Student: The target is an acyl carrier protein from Alphaproteobacteria: MTDGEALYNITSIVRDQLDDEAIVLDMDTVATSVEGWDSLSHVRIMIAVEEEFGVKFRTSEIAGLKNVGDLVRLVKNRD

The starting nanobody, numbered sequentially, is: QVQLQESGGGSVQPGGSLTLSCAASGYDIILVITGWFRQAPGKENEGVAAIEFFRGKTTYADSVKGRFTISRDNAKDTVYLRMNSLKPEDTAIYYCASLVFDRERREFYDYWGQGTQVTVSS

Here is the predicted structure of the unmutated complex.
């Protein structure tokens, strides 16, 4: 799975969770810069990513996420 | 089950300082939004300060702005309230409260501590 493939799927998840189909993400996008991406939606987004990729994050990984590229790396390093 | 434990309360003279701590214990949890509330005898419960985990945004009641600072230590699931320039009007029982995500149950729950007394008197 490539960075681009993971990024595409993550973008779809974020758009769905935030109900905003106009969202565009890249590897450097800071999660806190995205409108609607707050503490509650962050938890929902991370859980939806776990379900889509069949992975389980540590609570420290959920709490410490800074940018989308970090999330792409987290899902790729699991399987 | 999550437990919140307040500490750091006590008695001080007007103008003094105290730091309250709220330590969370629980399995596989995230403190999503954590705050401090206070209740003086004969008065309504009021929100004092809150901090959320993702952006680190803080909010304060007007009555404490510039005097109180809320902060968190993400590594220890602990939230602090540093109280400076204390006034007799700050005398109250201070409660920690948190909206917590329970990862195992995949649900959000509200938890409250048992309270710690702060007394400001000359």
């Amino acid at each position: 799975m490539t960075d681009g493939e993971a990024l595409y799927n993550i973008t779809s998840i974020v758009r769905d969770q935030l109900d905003d189909e106009a969202i565009v993400l890249d590897m450097d996008t800071v999660a806190t810069s995205v409108e609607g991406w707050d503490s509650l939606s962050h938890v929902r987004i991370m859980i939806a990513v776990e379900e889509e990729f069949g992975v389980k994050f540590r609570t420290s990984e959920i709490a410490g996420l800074k940018n989308v590229g970090d999330l792409v790396r987290l899902v790729k390093n699991r399987d | 089950q999550v437990q919140l434990q307040e500490s750091g309360g006590g008695s001080v003279q007007p103008g003094g300082s105290l730091t309250l701590s709220c330590a969370a214990s629980g399995y596989d949890i995230i403190l999503v939004i954590t705050g401090w509330f206070r209740q003086a005898p004969g008065k309504e419960n009021e929100g004092v300060a809150a901090i959320e985990f993702f952006r680190g945004k803080t909010t304060y009641a007007d009555s404490v702005k510039g005097r109180f600072t809320i902060s968190r230590d993400n590594a220890k699931d602990t939230v602090y309230l540093r109280m400076n320039s204390l006034k007799p009007e700050d005398t109250a029982i201070y409660y920690c409260a948190s909206l917590v995500f329970d990862r195992e149950r995949r649900e959000f729950y509200d938890y409250w501590g048992q309270g710690t007394q702060v007394t400001v008197s000359s």

Tutor: All structures and binding effects here are predictions from computer-modelled interfaces, not measurements.

Student: What happens in round one, with R55M in the binder's CDR2 and F101I in CDR3?

Tutor: The pair is predicted to impair binding. R55 originally hydrogen-bonds to the backbone of target T32, V34 and W37, while F101 packs against target V43 and I47. Methionine cannot make those bonds, but the variant has no reliable pose, so the cause is uncertain. The start remains our working design.

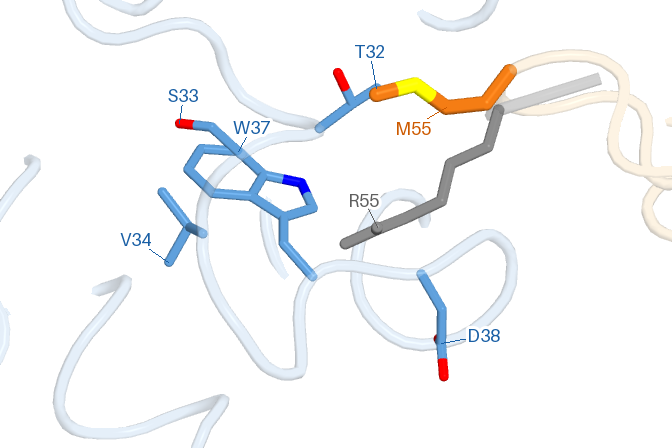
R55M, overlaid on the earlier pose near target T32, V34 and W37, with the old side chain gray, the new orange and target residues blue. Here and below, any dashes link polar atoms that lie close in one sampled model; only those that persist from model to model count as bonds in the text.

Student: What about E52L in CDR2 with F108W in CDR3?

Tutor: This variant is predicted to bind more weakly. Leucine touches target S39 but cannot keep glutamate's hydrogen bond to it. Tryptophan covers target L40 and V43 as phenylalanine did, while binder F53 and F54 lose contacts. We keep neither edit.

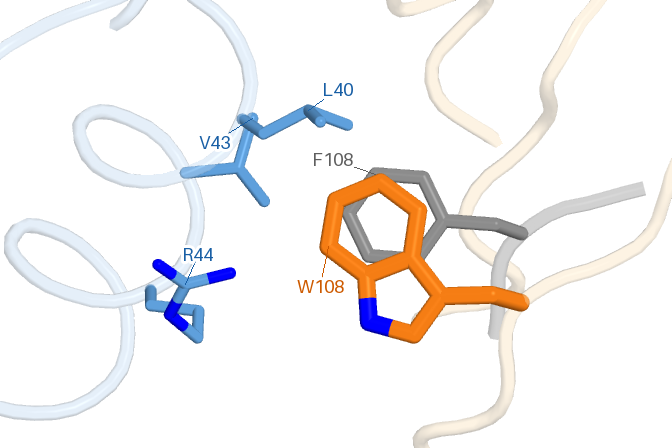
F108W beside target L40, V43 and R44.

Student: And I33T in CDR1 with R55N?

Tutor: Predicted binding is about the same, so the working design stands. Position 33 has no steady contact either way, and N55 only grazes target T32. Arginine's backbone bonds therefore seem dispensable, though a new contact between binder I30 and target I47 may compensate.

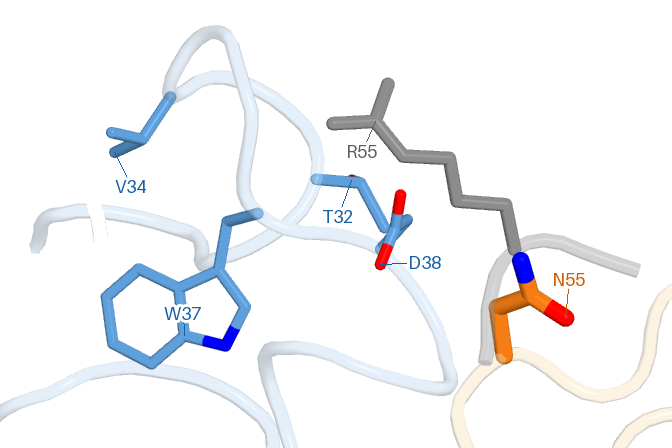
R55N near target T32, V34, W37 and D38.

Student: Suppose we make D28R in CDR1 and F101L.

Tutor: That is predicted to weaken binding, and is dropped. Position 28 goes from brushing target T59 to brushing target K56, a like charge for arginine. Leucine still meets target V43 and I47, but binder F54 loses target W37 and D38.

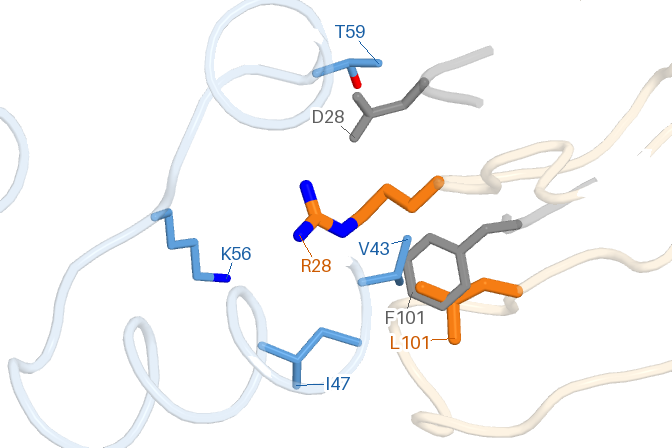
F101L and D28R with target V43, I47, K56 and T59.

Student: How do F53Q in CDR2 and F108I fare?

Tutor: They are predicted to impair binding. F53 lies against target S39, H42, V43 and A63, whereas polar glutamine scarcely reaches A63. Isoleucine at 108 loses target V43 and only skims L40. Both edits give up hydrophobic packing, a likely cost, and neither stays.

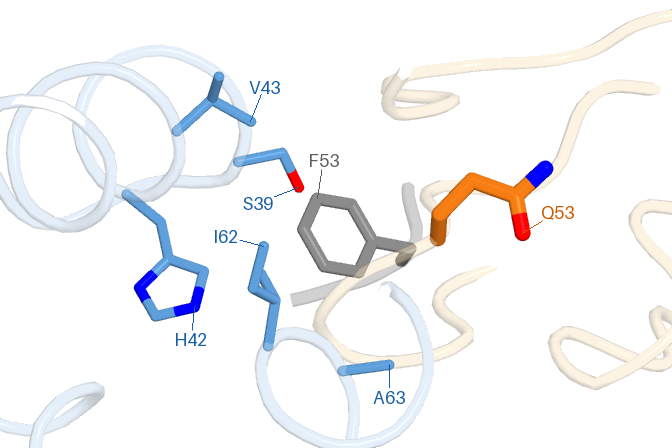
F53Q among target S39, H42, V43, I62 and A63.

Student: What of I30V in CDR1 with F54Y in CDR2?

Tutor: The design is predicted to bind more weakly, so we discard it. The shorter valine loses isoleucine's packing on target T59 and I62. Tyrosine gains a hydrogen bond to the backbone of target L65, but gives up T32, W37, D38 and the backbone bond to S39.

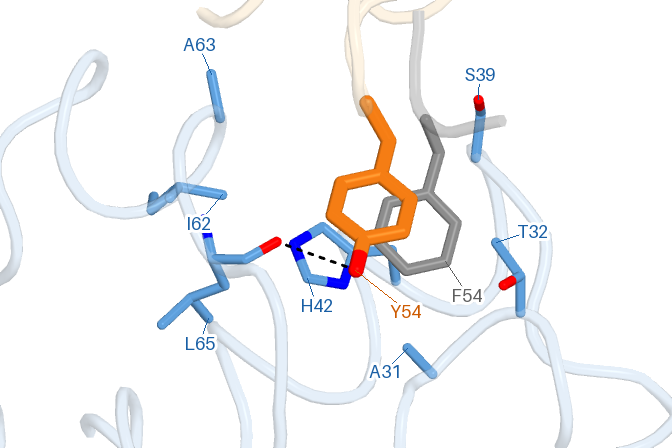
F54Y near target A31, S39, H42 and L65.

Student: And F53Q paired with F108H?

Tutor: This too is predicted to impair binding. Glutamine again just grazes target A63, and the more polar histidine holds target L40 but not V43. A new backbone bond from binder I29 to target T59 apparently cannot compensate. The working design is unchanged.

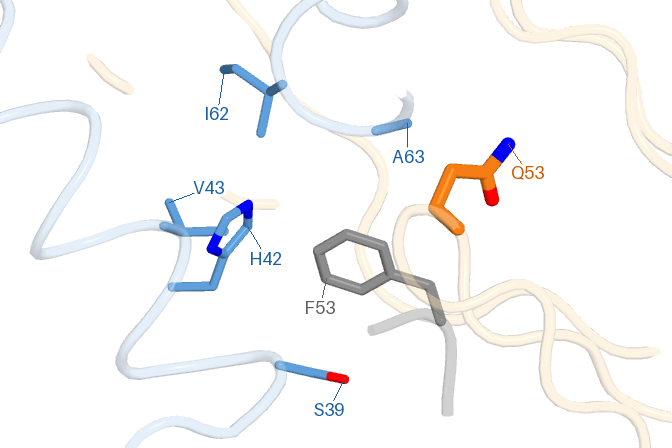
F53Q beside target S39, H42, V43 and A63.

Student: What about R55N with R106K in CDR3?

Tutor: Together they are predicted to bind more tightly, and become the working design. Lysine preserves arginine's salt bridge to target E51. N55 again gives up the backbone bonds, and binder F53 loses target H42 and V43, so the contacts don't explain the gain.

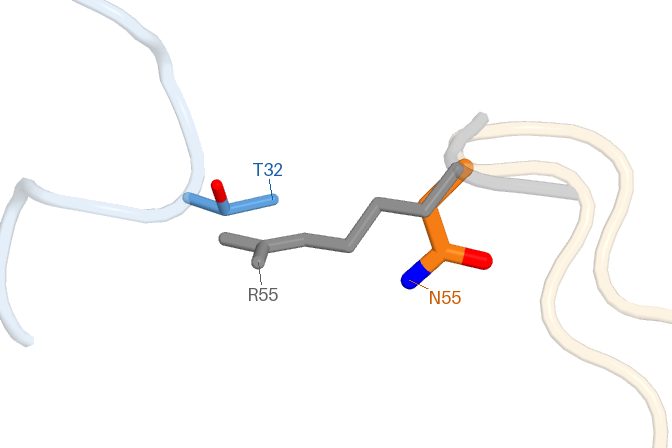
R55N near target T32, with the old binder overlaid on the new pose.

Student: From there, what do I33N and Y109R in CDR3 do?

Tutor: They are predicted to impair binding, and are left out. Neither original residue steadily touches the target; N33 now brushes target S39, and R109 stays clear. An effect on the binder's own loops is possible, but the contacts offer no cause.

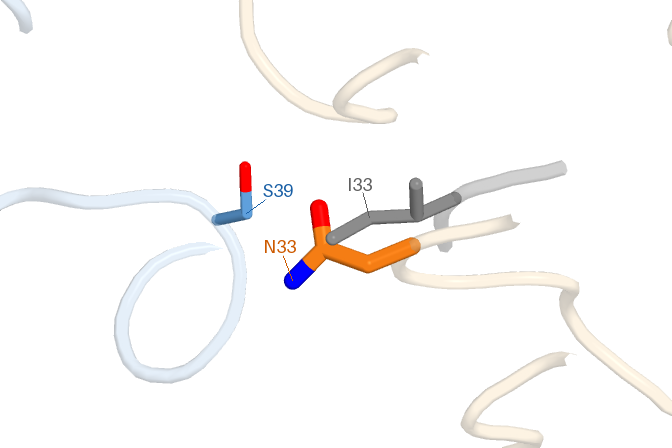
I33N near target S39.

Student: How about F54I with N55K?

Tutor: Expect weaker binding, so we keep neither. Isoleucine retains target S39 and H42 and makes a backbone bond to S39, but loses the ring's contacts with A31, T32, W37 and D38. Lysine's fuller contact with target T32 may not offset that.

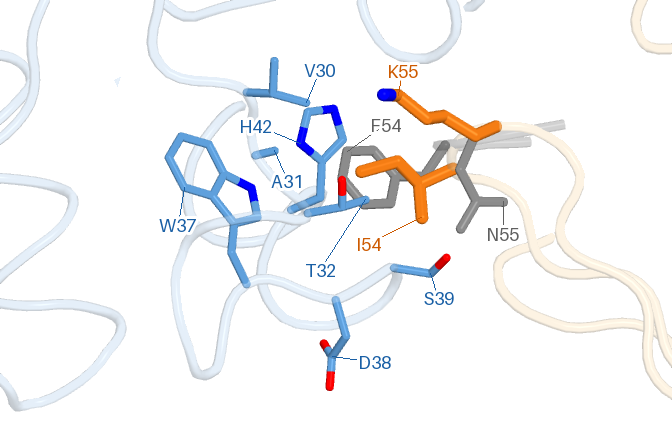
F54I and N55K with target A31, T32, W37, D38, S39 and H42.

Student: And D28E with F101L?

Tutor: This pair is predicted to bind more weakly and is set aside. In the working design D28 forms a salt bridge with target K56, which glutamate keeps. Leucine keeps target V43 and I47. With the same partners throughout, the reason is unclear.

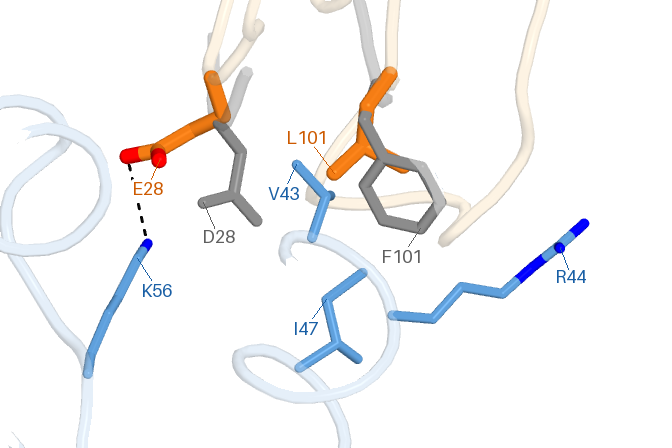
F101L and D28E with target V43, I47 and K56.

Student: What comes of F53S with F54Y?

Tutor: Predicted binding hardly changes, and the working design stays. F53 by now rests only on target T59, so serine, which grazes target A63, may have little to lose. Tyrosine keeps target D38, S39 and H42 but drops A31, T32 and W37. Binder I33 and N74 pick up contacts.

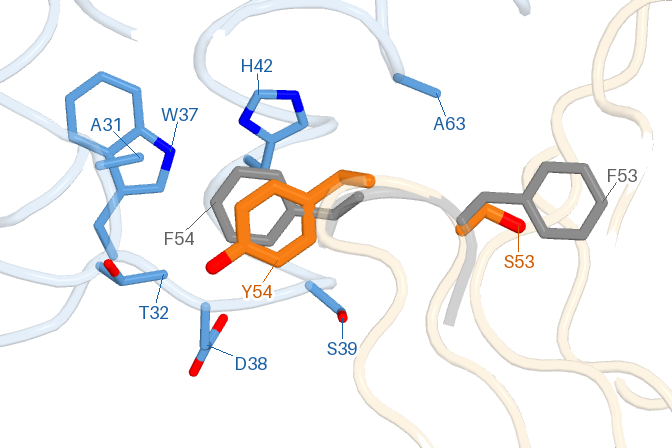
F54Y and F53S near target D38, S39, H42 and A63.

Student: And F53T with V100A in CDR3?

Tutor: These edits are predicted to impair binding and aren't kept. Position 53 trades target T59 for A63, while position 100 has no steady target contact before or after. Alanine might support the loop less well, but the interface doesn't settle it.

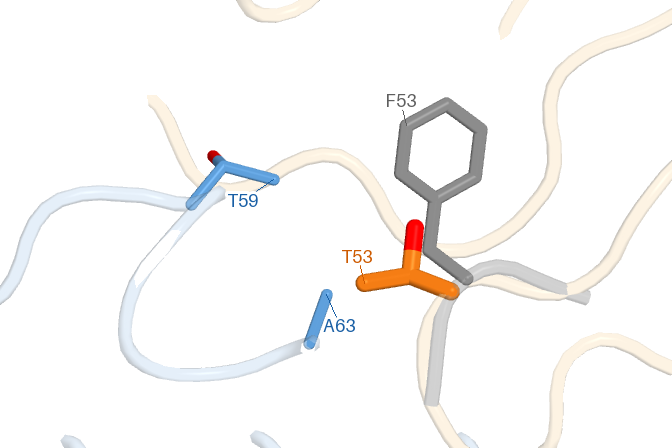
F53T with target T59 and A63.

Student: What about I29F in CDR1 with F101I?

Tutor: They are predicted to improve binding, and both join the working design. Isoleucine keeps the hydrophobic contact with target V43 and I47, while position 29 loses its faint touch on target T59. Binder framework residues N74 and D77 now reach T59, and binder R103 packs against target E50, so a subtle repositioning may be responsible.

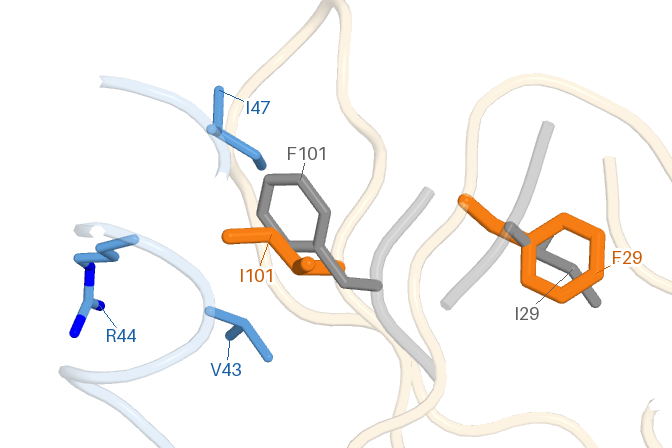
F101I and I29F, with target V43, R44 and I47.

Student: Then E52Y with I101V?

Tutor: That variant is predicted to bind far more weakly, and we drop it. E52 was hydrogen-bonded to target S39, and I101 lay on target V43 and I47. Tyrosine could crowd its site and valine could fall short, but no dependable pose emerges to check either idea.

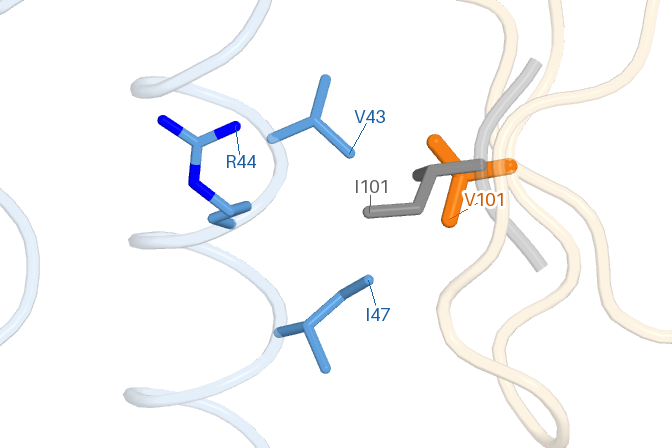
I101V near target V43, R44 and I47.

Student: What do V32N in CDR1 and K106R do?

Tutor: They are predicted to impair binding severely, so neither stays. V32 sat against target S39 and V43, while K106 lay along target I47 and paired with E51. The new pose is unresolved. Since arginine served at 106 in the start, the polar asparagine is the likelier cause, though it isn't tested alone.

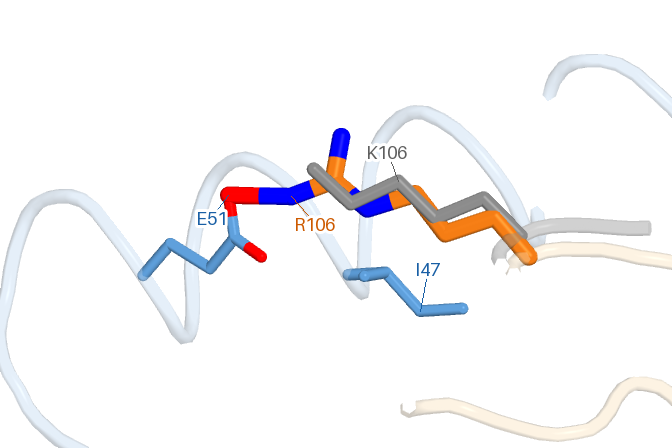
K106R near target I47 and E51.

Student: And I33T with D102L in CDR3?

Tutor: Binding is predicted to stay much the same, as does our working design. Position 33 remains off the target, and leucine loses aspartate's marginal touch on target I47. Added hydrophobicity presumably offers little without a surface to cover.

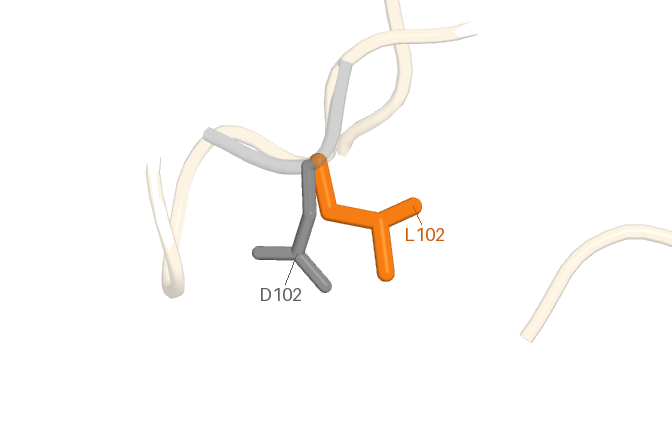
D102L, with no target residue close enough to be drawn.

Student: How about F53I with F54L?

Tutor: This design is predicted to bind far more tightly, and we keep both edits. Where F53 met only target T59, isoleucine packs against S39, V43, I62 and A63. Leucine gives up target A31, keeps T32, D38, S39 and H42, and adds a backbone bond to S39. Binder V32 and L99 also gain target L40, though a few contacts elsewhere disappear. The smaller hydrophobic pair probably seats better, but the credit can't be divided.

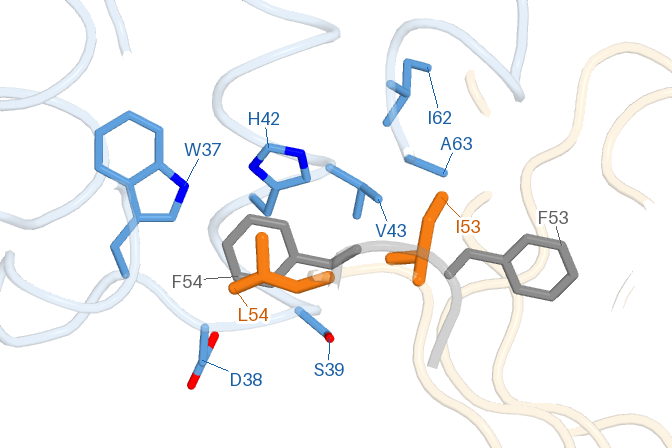
F54L and F53I among target D38, S39, H42, V43, I62 and A63.

Student: Which design is best overall?

Tutor: That one, carrying I29F, F53I, F54L, R55N, F101I and R106K. It has a confidently modelled interface and is predicted to bind far more tightly than the start: QVQLQESGGGSVQPGGSLTLSCAASGYDFILVITGWFRQAPGKENEGVAAIEILNGKTTYADSVKGRFTISRDNAKDTVYLRMNSLKPEDTAIYYCASLVIDRERKEFYDYWGQGTQVTVSS

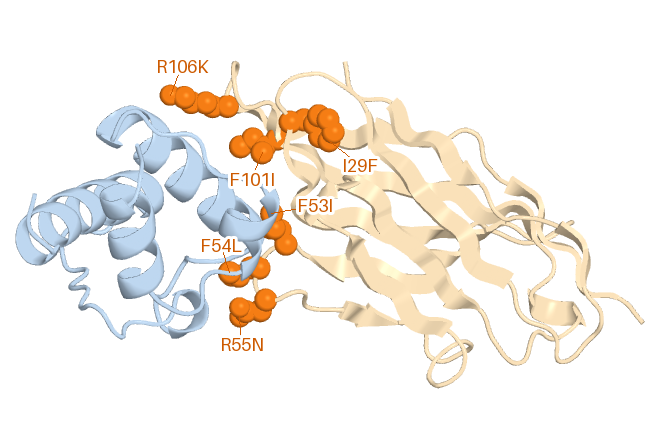
The final complex, with the target pale blue, the binder pale orange and side chains that differ from the start as orange spheres.

Student: So what does this target want from a binder?

Tutor: The predictions favor hydrophobic cover over the target's helical L40, V43 and I47, supplied by binder I30, V32, L99, I101 and F108. In CDR2, they favor aliphatic I53 reaching target V43, I62 and A63, with L54 against target D38, S39 and H42, and E52 hydrogen-bonding to S39. Complementary charges line the edge: binder D28 with target K56, R103 with target E50, and K106 with target E51.

Because the edits come in pairs, the cautions are tentative. The predictions disfavor glutamine at binder position 53, asparagine at 32, leucine or valine at 101, and replacing E52 or F108. Above all, they favor side chains that fit the hydrophobic patch over ones that are merely large.